User: The target is the regulatory protein RecX from Gammaproteobacteria.

Target sequence: MILSAQPRQSSDSDPVVAAQRQALRLLAGREHSRLELERKLASRGFDASAIGEALVRLEREGALDESRLAERYVEERIDKGFGPLRIRSELRNKGVDDALIDRCLQGSSETWEARLAAVCDRRFGAEPPEDRADVARRARFLAQRGFPTESIRRLLRWND

Starting minibinder: SEKEMEGLKEIAKESEKLYEEVAAKYEKNPSDELKVRLQRIQNILAFVKELMKEVEEAMKKAQ

Reply: All structures and effects on binding here are computed predictions, with nothing measured experimentally.

User: What does E4H+I11W+F47I do to the binder?

Reply: The starting design has no reliable placement on the target, so its contacts are unknown. This variant ranks worse. Its placement is also uncertain, leaving the loss unexplained.

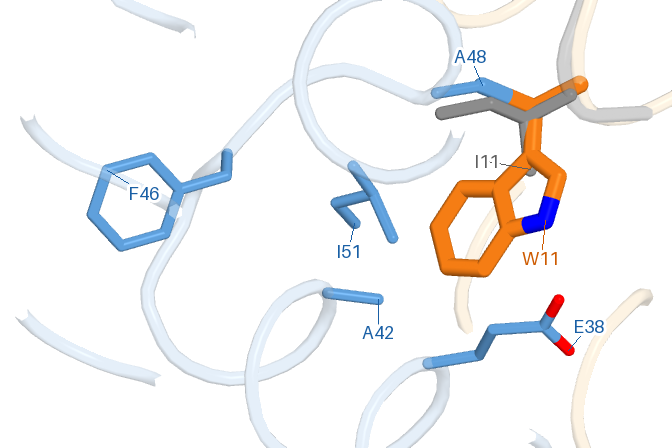
I11W near target E38, A42, F46, A48 and I51, with the old binder overlaid on the new pose (old side chain gray, new orange, target blue). In every panel, a dashed line is a polar contact in that particular model; a bond that most other predictions lack is treated as absent in the text.

User: And G7A+L8Q+E14L?

Reply: These first-helix residues have no trustworthy contacts either. Predicted binding is weaker, again without a dependable pose to interpret. The starting design remains the baseline.

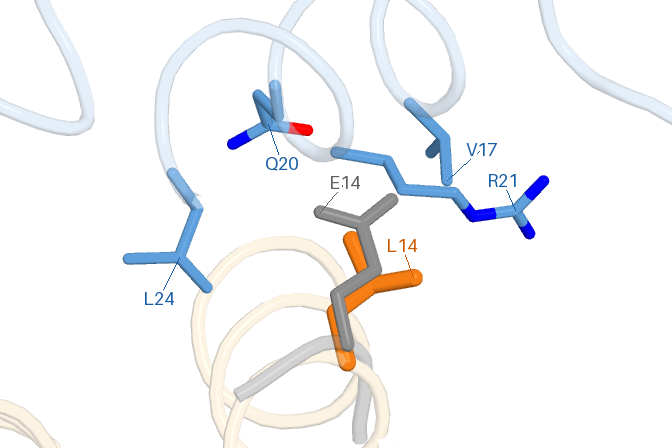
E14L near target V17, Q20, R21 and L24, with the old binder overlaid.

User: What about S15D?

Reply: S15, also on the first helix, has no assignable partner. The predicted gain is large, and this becomes the baseline. D15 lies against target R140 in a salt bridge, so pairing a carboxylate with that arginine probably helps settle the binder in one place.

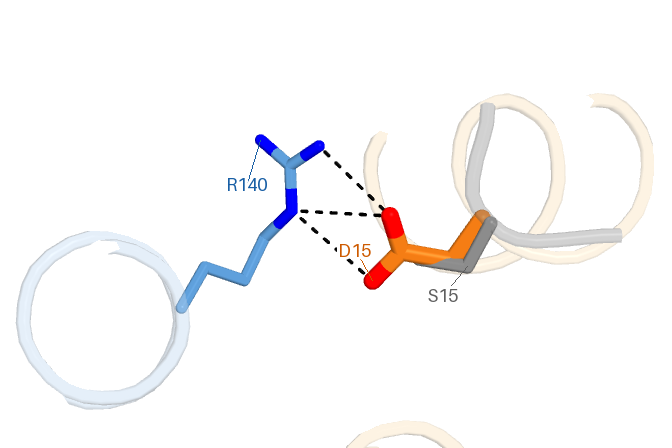
S15D beside target R140.

User: How does L18D+R40Q+A58E fare?

Reply: L18 on the first helix and A58 on the second lack steady contacts, while R40, on the second, rests against target A143 and Q144. The modelled interaction gets stronger, and all three mutations are kept. D18 forms a salt bridge with target R140, and E58 with target R132. Q40 touches target A143 and hydrogen-bonds to T149 and the F147 backbone. A more negative binder plausibly suits this arginine-rich surface, though no mutation is isolated.

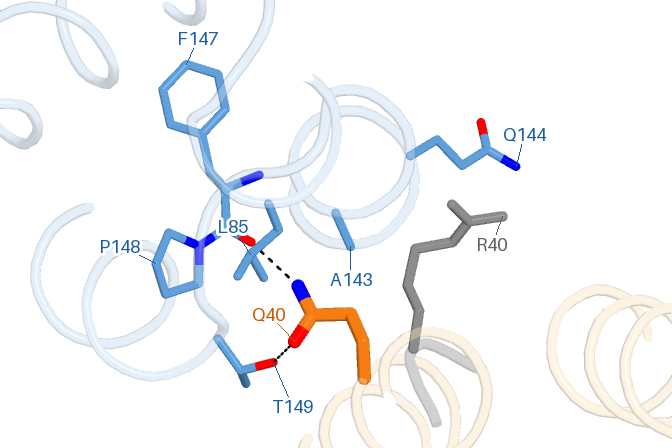
R40Q among target L85, A143, Q144, F147 and T149.

User: What happens with I11V+E14L+R37A?

Reply: I11 sits against target A133, A136 and R137, E14 salt-bridges to target R140, and R37 has no steady partner. The ranking hardly moves, so the baseline stays. V11 retains target A136 and R137, while L14 leans on R140, perhaps offsetting the lost charge pair.

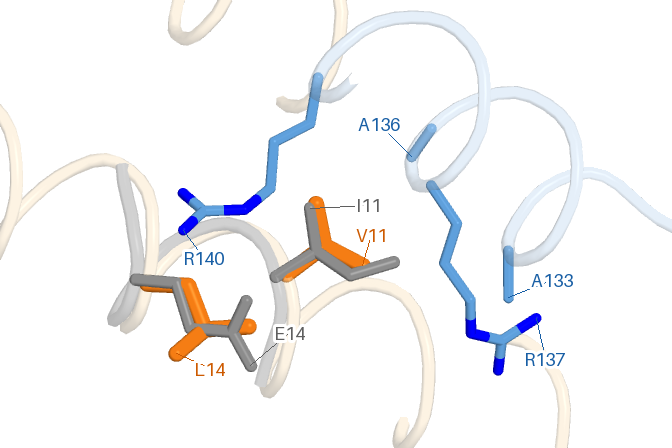
I11V+E14L with target A133, A136, R137 and R140.

User: And E33V?

Reply: E33, early in the second helix, touches target S89 and R92. Predicted binding is about the same, and the mutation is not kept. V33 contacts only target S89, suggesting that the glutamate contributes little.

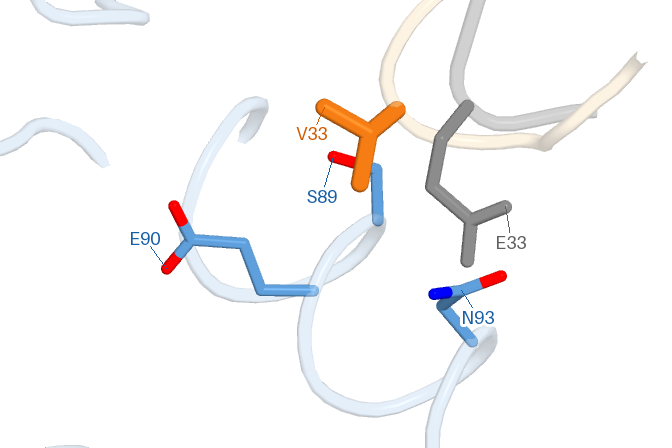
E33V near target S89, E90 and N93, with the old binder overlaid.

User: What does D15T+D18E+Q40M do?

Reply: Both aspartates pair with target R140, and Q40 hydrogen-bonds to target F147 and T149. The variant ranks level with the baseline, which stands. T15 only grazes target R140, but E18 keeps its bridge and adds a hydrogen bond to target Q144. M40 trades hydrogen bonds for packing against target L85, A143 and G146. These exchanges may cancel out.

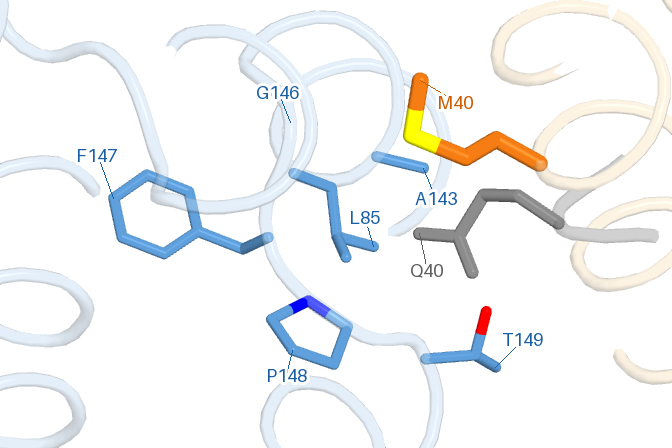
Q40M among target L85, A143, G146, F147 and T149.

User: What about E6A?

Reply: E6, on the first helix, makes no lasting target contact. The prediction is essentially unchanged, as is the baseline. A6 finds no partner either, consistent with a position outside the interface.

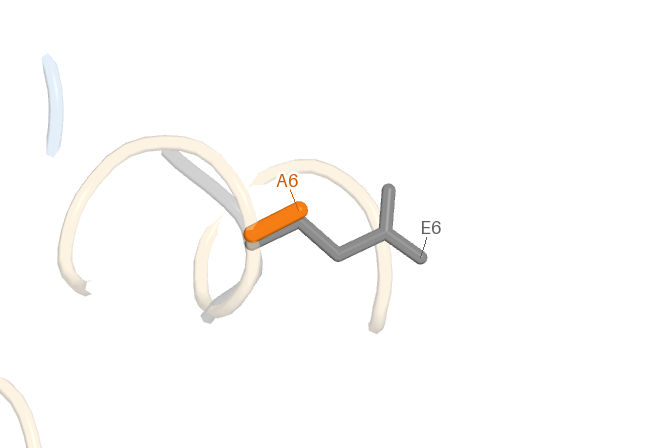
E6A, with no target residue near enough to draw.

User: And the reversion D18L?

Reply: D18 salt-bridges to target R140. There is no clear predicted gain or loss, and D18 stays. L18 has no steady contact, but binder D15 and I44 now press against that arginine. The earlier gain from L18D+R40Q+A58E therefore seems not to depend on D18.

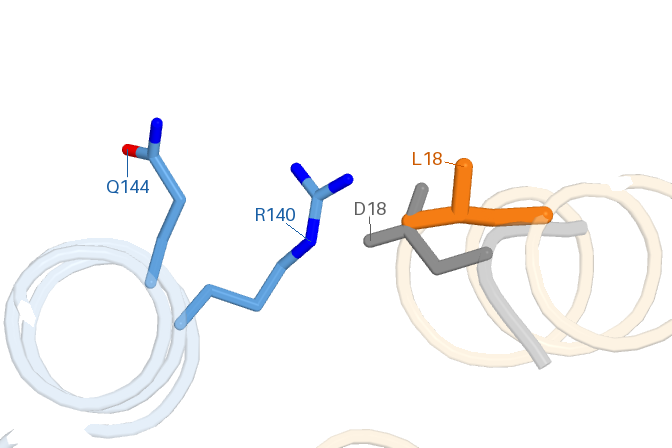
D18L near target R140 and Q144.

User: How does E4K+N43I+E50V fare?

Reply: E4 salt-bridges to target R132 and hydrogen-bonds to its backbone, despite the target's acidic D131 alongside. On the second helix, N43 touches target T149 and E50 pairs with target R153. Predicted binding is far weaker, so the variant is dropped. The pose shifts, K4 and V50 lose their partners, and I43 still meets target T149. The broken salt bridges are the likely cause, though their shares cannot be separated.

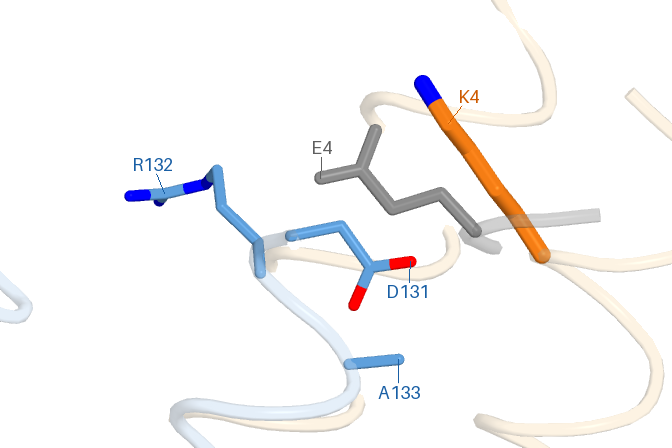
E4K near target D131, R132 and A133.

User: What happens with E33D?

Reply: E33 lies against target S89 and R92. The modelled interaction holds steady, and the baseline is retained. D33 keeps both contacts and adds a salt bridge to target R92, which may be worth little if water competes for these charges.

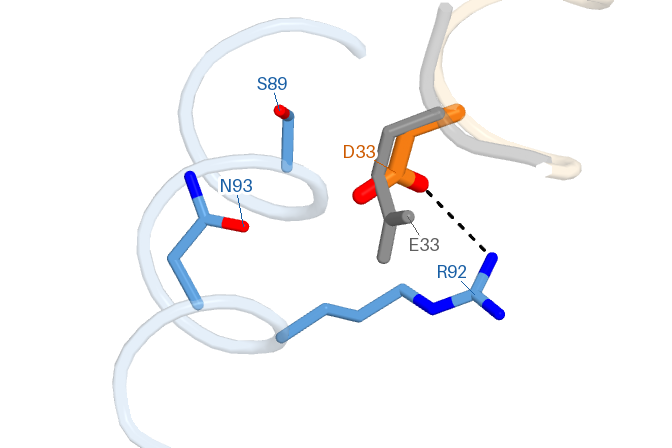
E33D beside target S89, R92 and N93.

User: And G7I+E50W+L51W?

Reply: G7 brushes target A133, E50 pairs with target R153, and L51 nestles against target R132, V135 and A136. The predicted loss is large, and nothing is kept. The binder shifts, and none of the new side chains holds a contact. Added bulk probably disrupts a close fit, on top of the lost salt bridge.

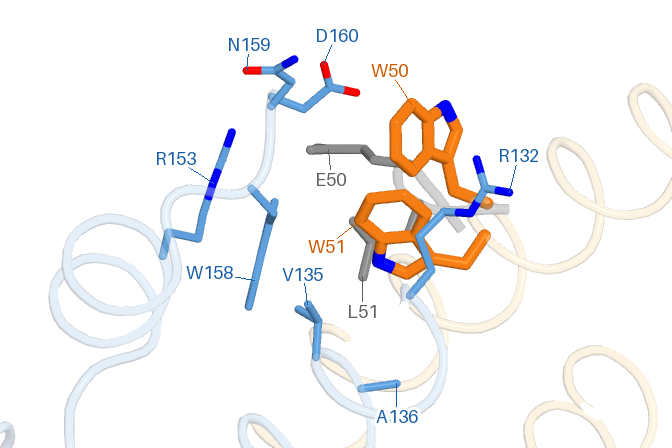
E50W+L51W near target R132, V135, A136, R153 and W158.

User: What does D15E+E33V+I44V do?

Reply: D15 pairs with target R140, E33 touches target S89 and R92, and I44, midway along the second helix, meets target A139 and A143. This variant ranks better and becomes the baseline. E15 both bridges to and lies along target R140, which V44 also touches. V33 meets target S89 and E90, while binder V36 and Q40 gain contact with target L85. Closer packing may explain the gain. E33V alone makes no difference, which points to the other mutations or the combination.

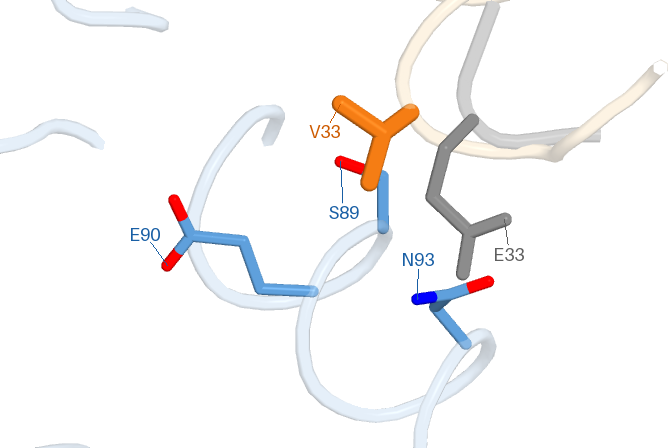
E33V with target S89, E90 and N93, the old binder superimposed.

User: What about I11H?

Reply: I11 rests on target A133, A136 and R137. Predicted binding changes little, so I11 stays. H11 keeps those contacts and hydrogen-bonds to the target's A133 backbone, but binder E15, V44 and L51 lose some packing, possibly cancelling any benefit.

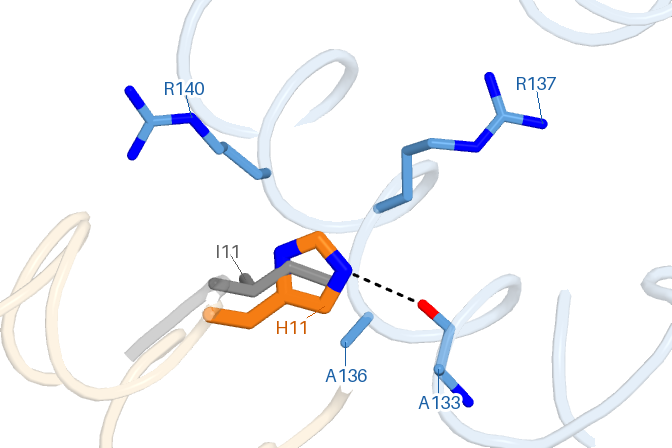
I11H among target A133, A136, R137 and R140.

User: And L8V+E54D+E58L?

Reply: L8 touches target R132 and A133. Late in the second helix, E54 salt-bridges to target R132 and R157, and E58 to target R132. The variant ranks about the same and is not adopted. V8 keeps its contacts, while D54 and, faintly, L58 touch target R132 without any salt bridge. The contacts do not explain why losing those bridges costs so little.

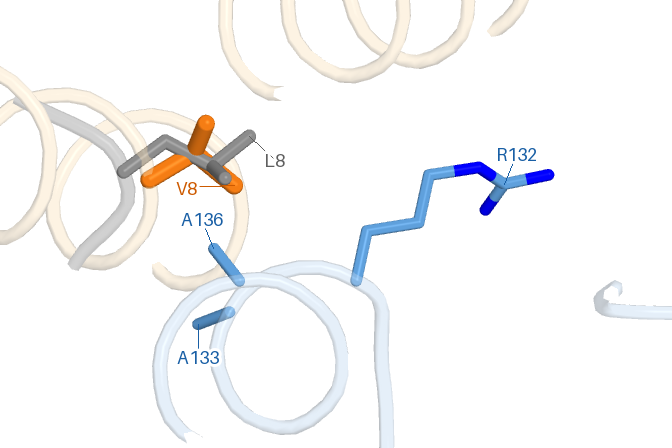
L8V near target R132, A133 and A136.

User: How does L51K fare?

Reply: L51 fits against target R132, V135 and A136. The modelled interaction gets much weaker, so leucine stays. K51 touches only target R132, and binder L8 loses contact with that arginine. Lysine probably fails twice over, giving up nonpolar packing and bringing positive charge to a positive surface.

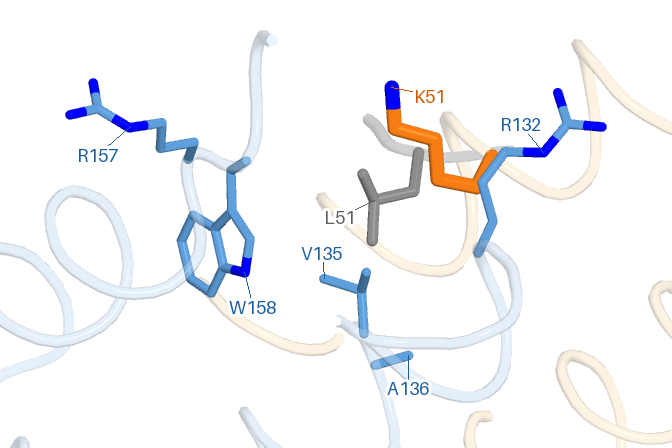
L51K among target R132, V135, A136, R157 and W158.

User: What happens with V55A?

Reply: V55, a helical turn beyond binder L51, leans on target R132. The result is a predicted tie, leaving the baseline in place. A55 scarcely reaches the arginine, so this contact seems dispensable.

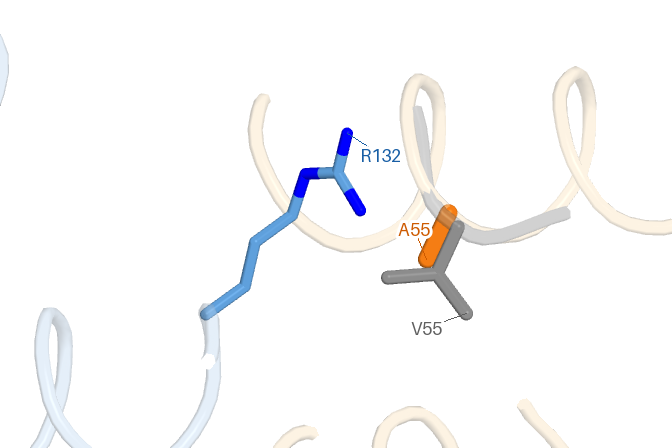
V55A beside target R132.

User: And F47N+E54Y+E58F?

Reply: F47 lies among target V135, A139, R153 and R157. Both glutamates pair with target R132, and E54 also with target R157. This variant ranks far worse and is discarded. The binder adopts a different pose, with N47 at target A28, Y54 at target G62, R68 and R72, and F58 at target R60 and E61. Since the glutamates' bridges appear expendable in L8V+E54D+E58L, losing F47 is a plausible cause, but the new aromatics could also contribute.

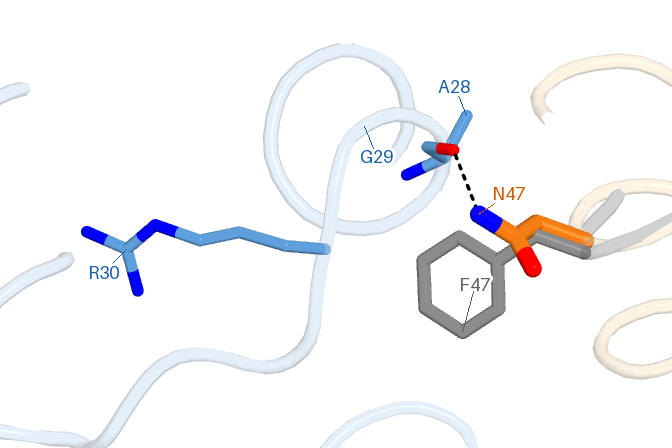
F47N near target A28, G29 and R30, with the old binder overlaid.

User: What does L8V+I11Q+Q40F do?

Reply: L8 touches target R132 and A133, and I11 target A133, A136 and R137. Q40 meets target L85 and hydrogen-bonds to the A143 and F147 backbones. Predicted binding is weaker, and the baseline stands. V8 keeps its contacts, Q11 exchanges target A133 for R140, and binder E14 loses its salt bridge. F40 lies against target L85, R86 and G146 without hydrogen bonds. Methionine gives up such bonds at no net cost in D15T+D18E+Q40M, so the ring's bulk or the polar Q11 may matter more.

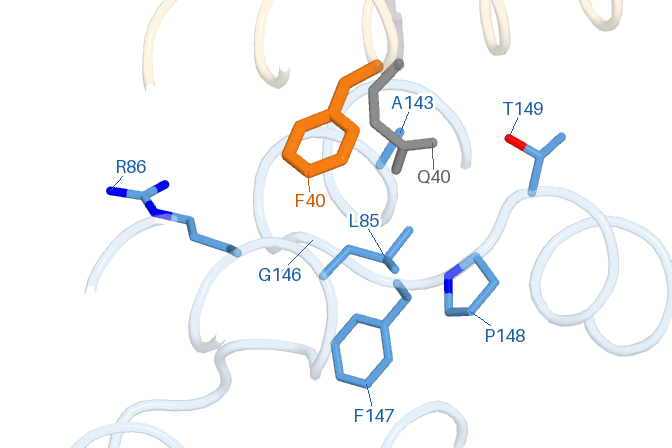
Q40F among target L85, R86, A143, G146 and F147.

User: Which design is best overall, and what does this target want?

Reply: The best carries S15E+L18D+E33V+R40Q+I44V+A58E. It ranks far better than the start and has a confidently predicted interface.

Final sequence: SEKEMEGLKEIAKEEEKDYEEVAAKYEKNPSDVLKVRLQQIQNVLAFVKELMKEVEEEMKKAQ

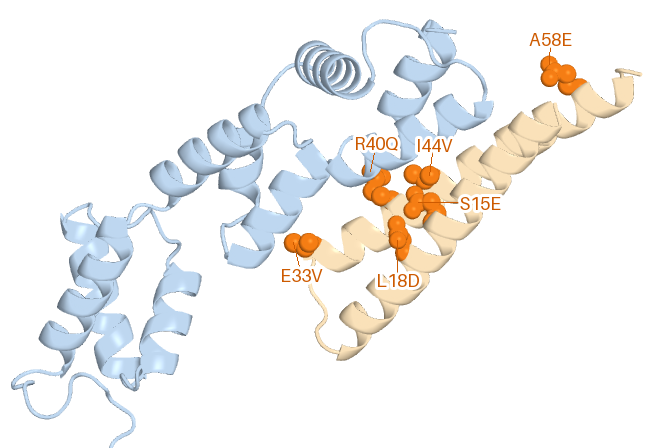
The final complex, with the target pale blue, the binder pale orange and side chains that differ from the start as orange spheres.

The predictions favor a nonpolar patch surrounded by acidic side chains. Binder I11, F47 and L51 cover target A133, V135, A136 and A139, with the clearest evidence for leucine at 51. An acid at binder position 15, facing target R140, brings a large predicted gain, although threonine is tolerated in a variant with acids at 14 and 18. Binder E4 and E50, paired with target R132 and R153, also look worth keeping, and glutamine at 40 suits the target backbone around F147.

Binder positions 6, 18, 33 and 55 tolerate the changes tried. The predictions argue against lysine at 51 and, less certainly because the mutations come in groups, against removing the acids at 4 and 50, putting tryptophans at 50 and 51, or giving up the ring at 47.